The target is a DUF4911 domain-containing protein from Chitinophagaceae.

Target sequence: MQSANKPATTSSHTIPMDVLLDIIRILFNNSLHWQVEGINEQEGTLLVQITHHQGNPKHQKALQNIIGILGDYNYYVKGTPQNEAIDY

Starting minibinder: SNPTAELIEIFIKSPDSQMEPSKLVVEAYIKYRGLENEEISKILEEIDKTKDAKEVKKLLRRAKKAVENQ

Co-folded model of the target and the binder:
Amino acid sequence: MQSANKPATTSSHTIPMDVLLDIIRILFNNSLHWQVEGINEQEGTLLVQITHHQGNPKHQKALQNIIGILGDYNYYVKGTPQNEAIDY
Amino acid sequence: SNPTAELIEIFIKSPDSQMEPSKLVVEAYIKYRGLENEEISKILEEIDKTKDAKEVKKLLRRAKKAVENQ
């Protein structure tokens, strides 16, 4: 049997609206399937499920890029102790 | 630049299978950016009621123009 039907893996990600366009570009450019689990209007975030195939290097690289953007954003907000007053 | 118009354009060009997340994300992003006005709110209400992907894309084109005209 060929292994072409390897199972898809779904992971959940909290995406701040500030980086949403960057994330959406990656999802569409790499044909990742995704869906919205929820919206947190108070925090300005979306909860998104992303489905990828573990054996697909394009999907893996795209997912790592997404994780990197989210990590960089989290570092940015943690590194600014009074970020509540920041107007971007 | 107009990031909201760009986001809408991405969804206009997307596969029909992404229609439902497209509706939700566009609405959430417009609200987050504080861009709702009477015209845009009416377009979003029509999008919510519309099941046909081709008709949703027509409405998204109208939403994009309305956002650009602000």
């Amino acid at each position: 049997m060929q292994s072409a039907n390897k199972p898809a893996t779904t992971s959940s990600h909290t995406i701040p609206m500030d980086v949403l366009l960057d994330i959406i570009r990656i999802l569409f450019n790499n044909s990742l399937h995704w869906q919205v689990e929820g919206i947190n209007e108070q925090e300005g975030t979306l909860l998104v499920q992303i489905t990828h195939h573990q054996g697909n290097p394009k999907h893996q690289k795209a997912l790592q890029n997404i994780i990197g953007i989210l990590g960089d954003y989290n570092y940015y907000v943690k590194g600014t102790p009074q970020n509540e007053a920041i107007d971007y | 630049s107009n990031p909201t118009a760009e986001l809408i354009e991405i969804f206009i060009k997307s596969p029909d299978s992404q229609m439902e997340p497209s509706k939700l994300v566009v609405e959430a992003y417009i609200k987050y950016r504080g861009l709702e006005n009477e015209e845009i709110s009416k377009i979003l209400e029509e999008i919510d009621k519309t099941k046909d992907a081709k008709e949703v894309k027509k409405l998204l084109r109208r939403a994009k123009k309305a956002v650009e005209n602000q």

All structures and mutation effects described here come from computational prediction, not from measurement.

Is the binder mutation R33M affinity-enhancing, affinity-reducing or neutral? It is predicted to be affinity-enhancing. Arg33, in the binder's second helix, has no steady target contact, whereas Met33 grazes the target's Met17 and Asp18. Nearby, binder Tyr29 gains packing against Met17 and Tyr32 against Asp18, although Gln18, Pro21 and Val25 lose theirs against target Trp34. A nonpolar side chain may help this end of the helix settle, but its own contact is slight. This variant becomes the parent sequence.

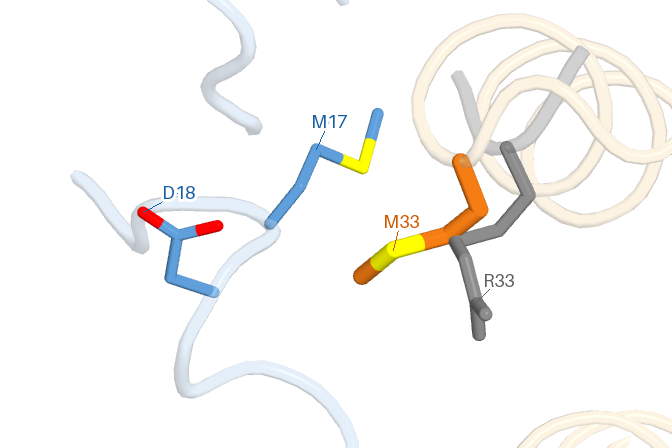
R33M is shown with the old side chain in gray, the new one in orange, and target Met17 and Asp18 in blue. Throughout, dashed lines are the polar contacts of just the one model drawn; some don't hold up in repeat predictions, and the text doesn't count them.

Is Y29N a cause for concern, or not? It is: binding is predicted to worsen. Binder Tyr29 rests against the target's Met17 and Leu20, which the shorter, polar asparagine hardly reaches. These hydrophobic residues probably favor the broad aromatic ring, so Tyr29 stays.

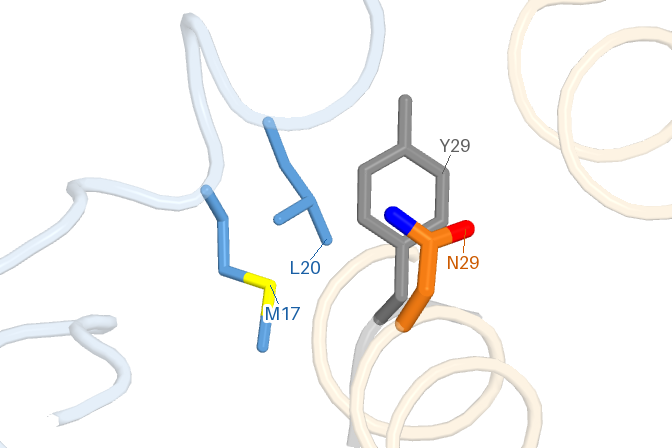
Y29N is shown with target Met17 and Leu20.

What does E68L do to affinity for the target? It lowers the predicted affinity and is discarded. Neither side chain at this site in the binder's fourth helix makes steady target contact. Binder Leu7 loses its packing against target Leu20, but the contacts offer no clear explanation.

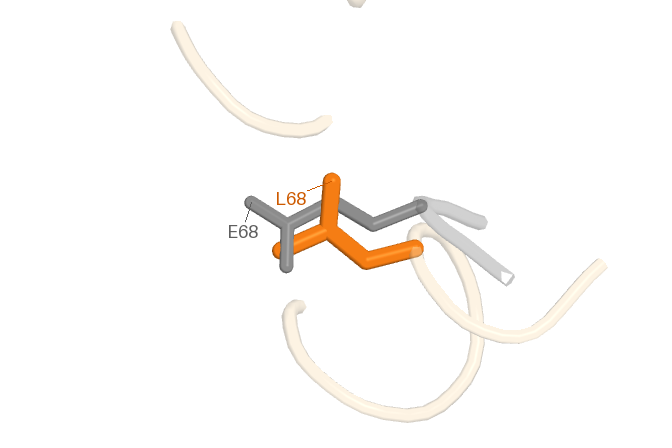
E68L is shown, with no target residue close enough to draw.

Is binding diminished in the A63L variant? No, modelled binding is enhanced. Position 63, also in the fourth helix, has no steady target contact before or after. Elsewhere, binder Gln18 and Pro21 regain packing against target Trp34, and Gln18 hydrogen-bonds to its backbone, while Leu7 and Tyr32 lose packing against target Leu20 and Asp18, respectively. Leucine may act indirectly, by adjusting how the binder's helices fit together. A63L joins the parent sequence.

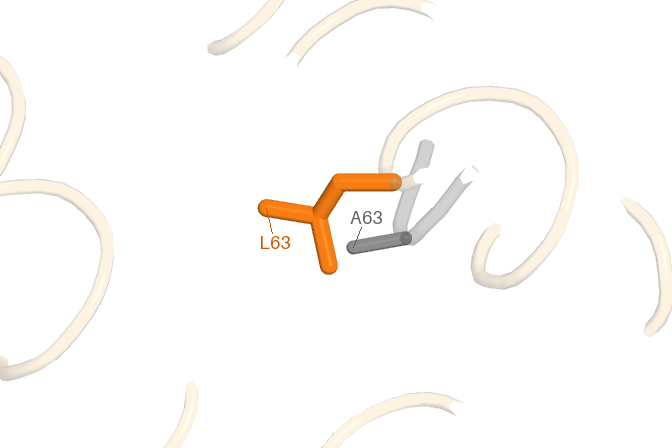
A63L is shown, with no target residue in drawing range.

Does I12E render the binder less effective? Yes, it is expected to bind less well, so Ile12 stays. Neither residue at this first-helix position holds a target contact, but the neighbors change: binder Leu7, Ile10 and Lys13 lose contact with target Ile24, Arg25 and Phe28, respectively. New contacts with target Leu20 and Val36 apparently fail to compensate. Replacing a hydrophobic side chain with a charge may disturb how the helix sits.

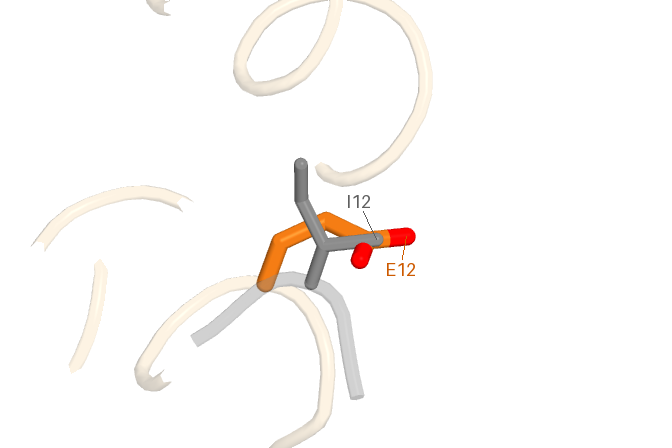
I12E is shown with the old binder laid onto the new pose and no target residue near enough to draw.

Does V25A help, hurt or make no difference? It helps predicted binding. Binder Val25 touches the target's Leu20, Trp34 and Leu46, while alanine keeps only Trp34. However, binder Gln18 now meets target His33 and Leu24 meets Val36, though Tyr32 loses its hydrogen bond to target Asp18. A smaller side chain may let the second helix seat better, and alanine also favors helices more than valine does. V25A is carried forward.

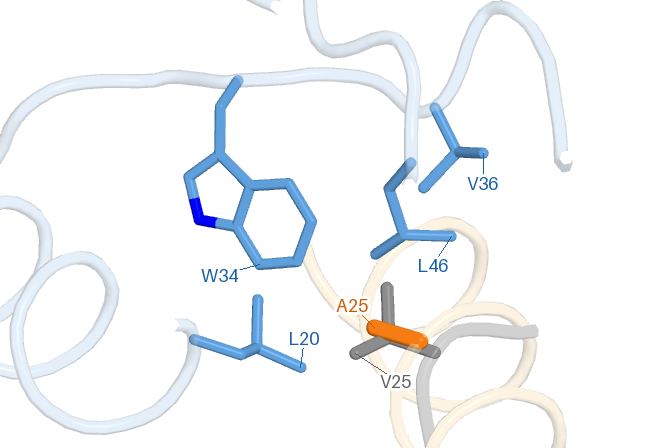
V25A is shown with target Leu20, Trp34, Val36 and Leu46.

Does Y32F count as enhancing, reducing or neutral for affinity? It is computed to be about neutral. Phenylalanine preserves the ring's packing against target Met17 and Gly44 and adds Glu43. The tyrosine hydroxyl, which no longer bonds to Asp18 in the parent sequence, appears dispensable. With no clear gain, Tyr32 remains.

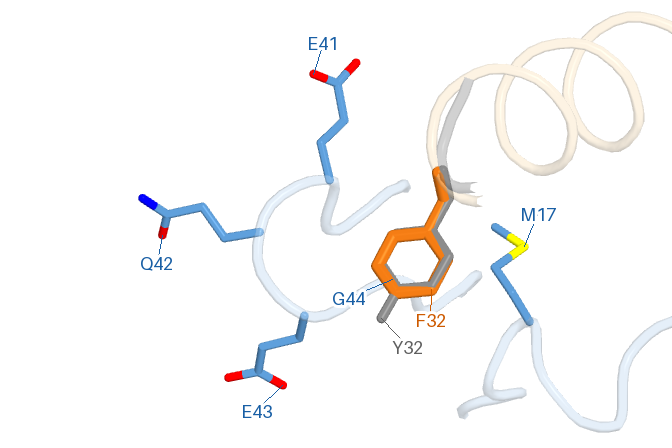
Y32F is shown with target Met17, Glu41, Gln42, Glu43 and Gly44.

Is there any need to worry about E6F? Yes, binding is predicted to worsen sharply. Binder Glu6 lies against target Leu21 and forms a salt bridge with Arg25. Phenylalanine touches both but cannot pair with the charge, and the pose shifts. Despite some new contacts, binder Ile10, Lys13 and Gln18 part from target Arg25, Phe28 and His33, respectively. Either the ring's bulk or the missing salt bridge could be responsible, and this variant alone cannot separate them. It is dropped.

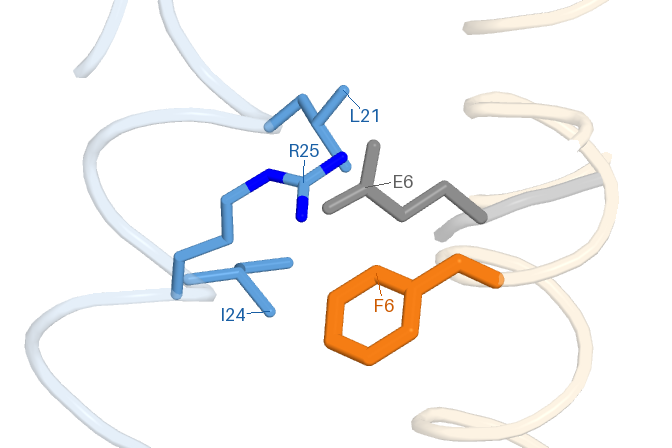
E6F is shown with target Leu21, Ile24 and Arg25.

How does L7F affect affinity? It greatly lowers the modelled affinity. Binder Leu7 fits against Leu21 and Ile24 on a target helix. Phenylalanine also reaches Leu20, but binder Tyr29 loses that same residue, and Glu6 loses Leu21. The larger ring seems to crowd out its neighbors, so Leu7 is retained.

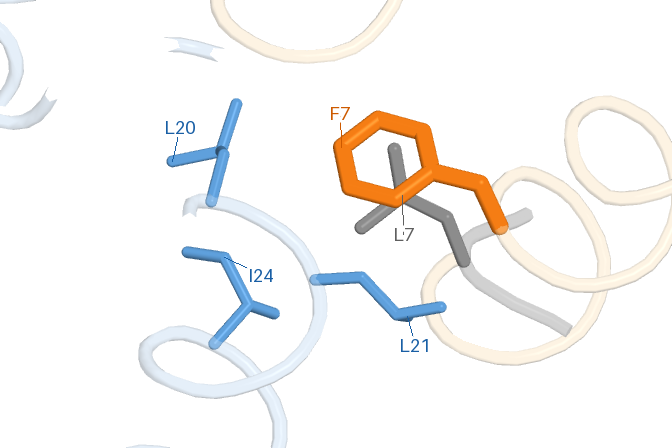
L7F is shown with target Leu20, Leu21 and Ile24.

Is binding weakened in the E6Q variant? No, predicted binding is essentially undiminished. Glutamine still touches target Leu21 and replaces the salt bridge to Arg25 with a hydrogen bond. The charge thus seems unnecessary, which points toward bulk or shape as the trouble with Phe6. The parent sequence is unchanged.

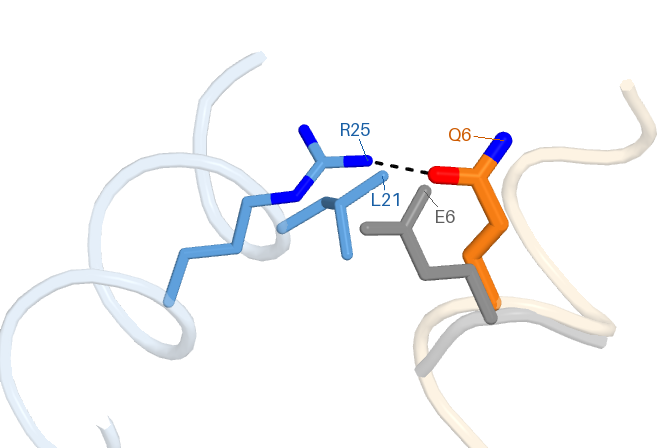
E6Q is shown with target Leu21 and Arg25.

Does Q18M make the binder less effective? No, it is expected to bind about equally well. Like binder Gln18, methionine lies against target His33 and Trp34, but it gives up the hydrogen bond to the Trp34 backbone. Packing may be enough here. The mutation is not adopted.

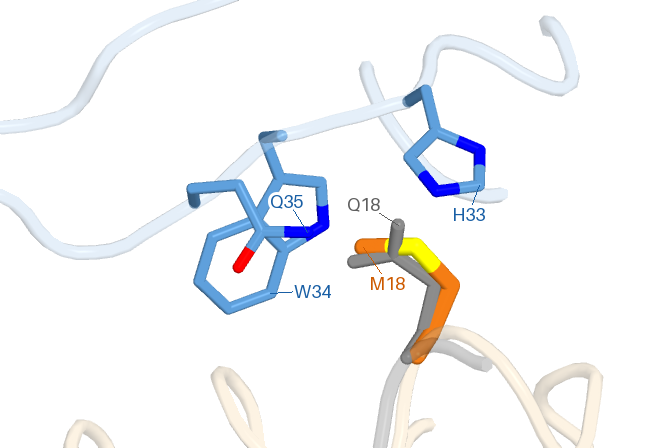
Q18M is shown with target His33, Trp34 and Gln35.

How does A28V rate: helpful, harmful or neutral? It is very harmful to predicted binding. Binder Ala28 sits against Ile39 on a target strand, and valine reaches Met17 and Glu41 as well. Further along the helix, binder Gln18 loses target His33, and Pro21 trades Trp34 and Gln35 for Val36. The branched side chain probably levers the helix out of its favored position, so Ala28 stays.

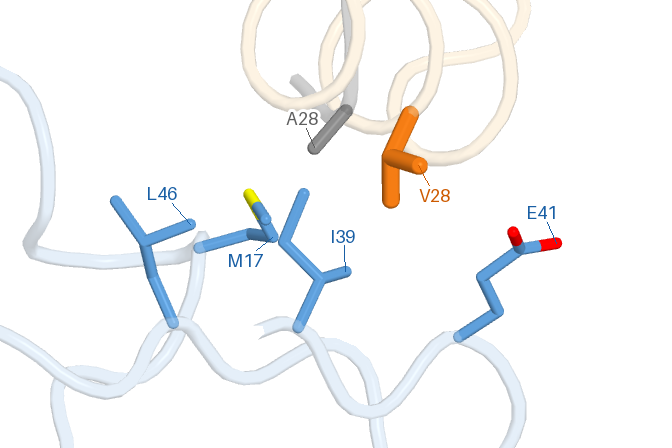
A28V is shown with target Met17, Ile39, Glu41 and Leu46.

Is E6L affinity-enhancing, affinity-reducing or neutral? It is predicted to be roughly neutral. Leucine keeps the contact with target Leu21 and has no polar interaction with Arg25. That it is tolerated strengthens the inference that Phe6 suffers from its large, rigid ring. The parent sequence keeps Glu6.

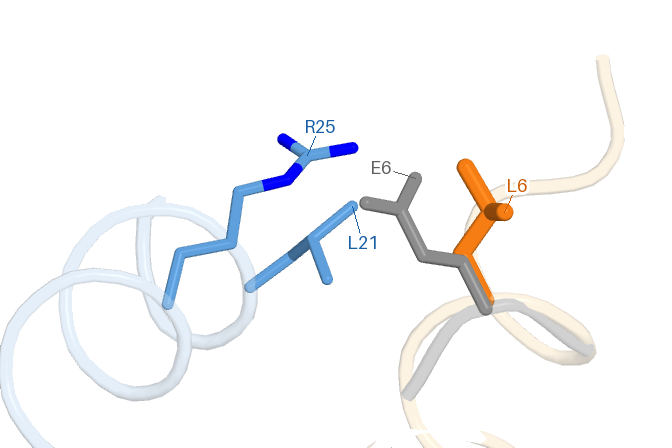
E6L is shown with target Leu21 and Arg25.

Is there any need to worry about Q18R? No, it seems to leave modelled binding alone. Arginine keeps the packing against target His33 and Trp34 and the backbone hydrogen bond, and adds a hydrogen bond to His33. Binder Tyr32 also bonds to target Asp18 again. These bonds may merely repay the cost of displacing water, and Gln18 remains.

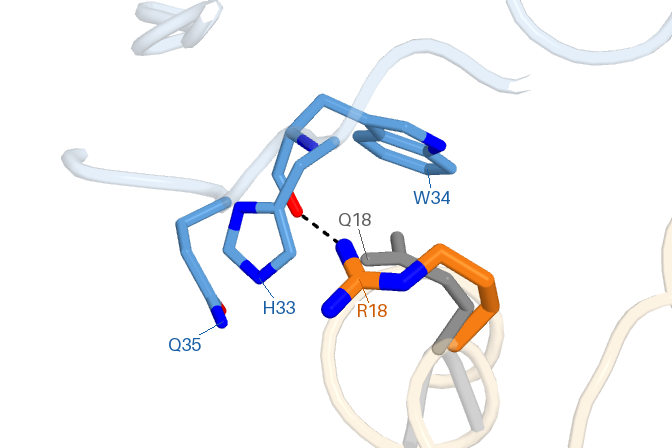
Q18R is shown with target His33, Trp34 and Gln35.

What does Q18V do to affinity? Nothing meaningful; computed affinity holds steady. Valine loses the backbone hydrogen bond but still touches target His33 and Trp34, while binder Pro21 gains contact with target Val36 and Tyr32 with Asp18. Packing is again the common feature at position 18. The parent sequence stands.

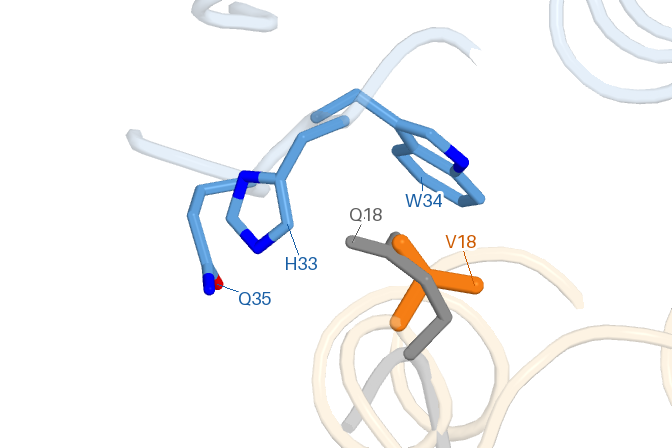
Q18V is shown with target His33, Trp34 and Gln35.

Is binding diminished by the reversal M33R? No, it is predicted to stay about the same. Arginine gives up the contact between binder Met33 and target Met17, while binder Tyr32 regains its hydrogen bond to target Asp18. The two may offset each other, and methionine's earlier advantage appears to depend on the surrounding sequence, which now includes A63L and V25A. Met33 is kept.

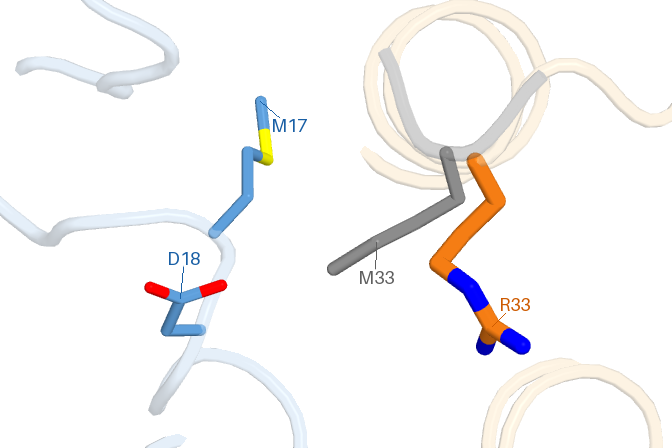
M33R is shown with target Met17 and Asp18.

The best design overall combines R33M, A63L and V25A. It is predicted to bind far better than the starting design, with a confidently modelled interface.

Final sequence: SNPTAELIEIFIKSPDSQMEPSKLAVEAYIKYMGLENEEISKILEEIDKTKDAKEVKKLLRRLKKAVENQ

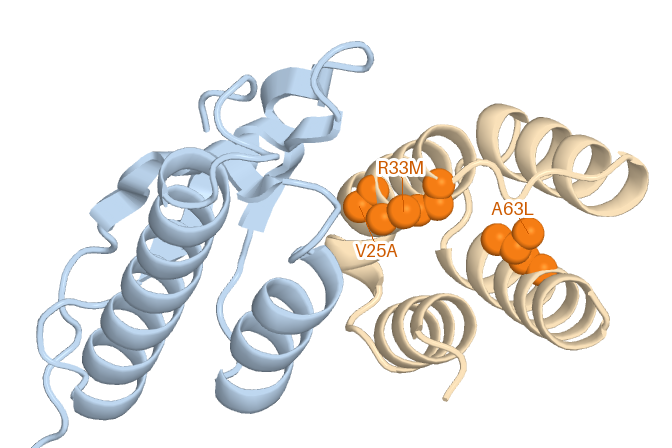
The final complex is shown with the target in pale blue, the binder in pale orange, and the side chains changed by V25A, R33M and A63L as orange spheres.

Against this target, the predictions favor a closely fitted, largely hydrophobic face built from two binder helices. On the first, Leu7, Ile10 and Phe11 together cover the target's Leu21, Ile24, Arg25, Phe28 and Trp34, with Lys13 also against Phe28. On the second, Gln18, Pro21, Leu24, Ala25 and Ala28 follow target His33 through Val36 and Ile39, while Tyr29, Tyr32 and Met33 gather around target Met17.

The favored side chains are alanine over valine at binder positions 25 and 28, leucine over phenylalanine at 7, and tyrosine over asparagine at 29. Position 32 accepts tyrosine or phenylalanine, and 33 takes methionine or arginine in the final sequence. Positions 6 and 18 tolerate several side chains that preserve their packing, with little predicted reward for polar bonds. Phenylalanine at 6 is best avoided. Away from the interface, the predictions favor keeping Ile12, Leu63 and Glu68, a reminder that residues without direct contacts can still matter.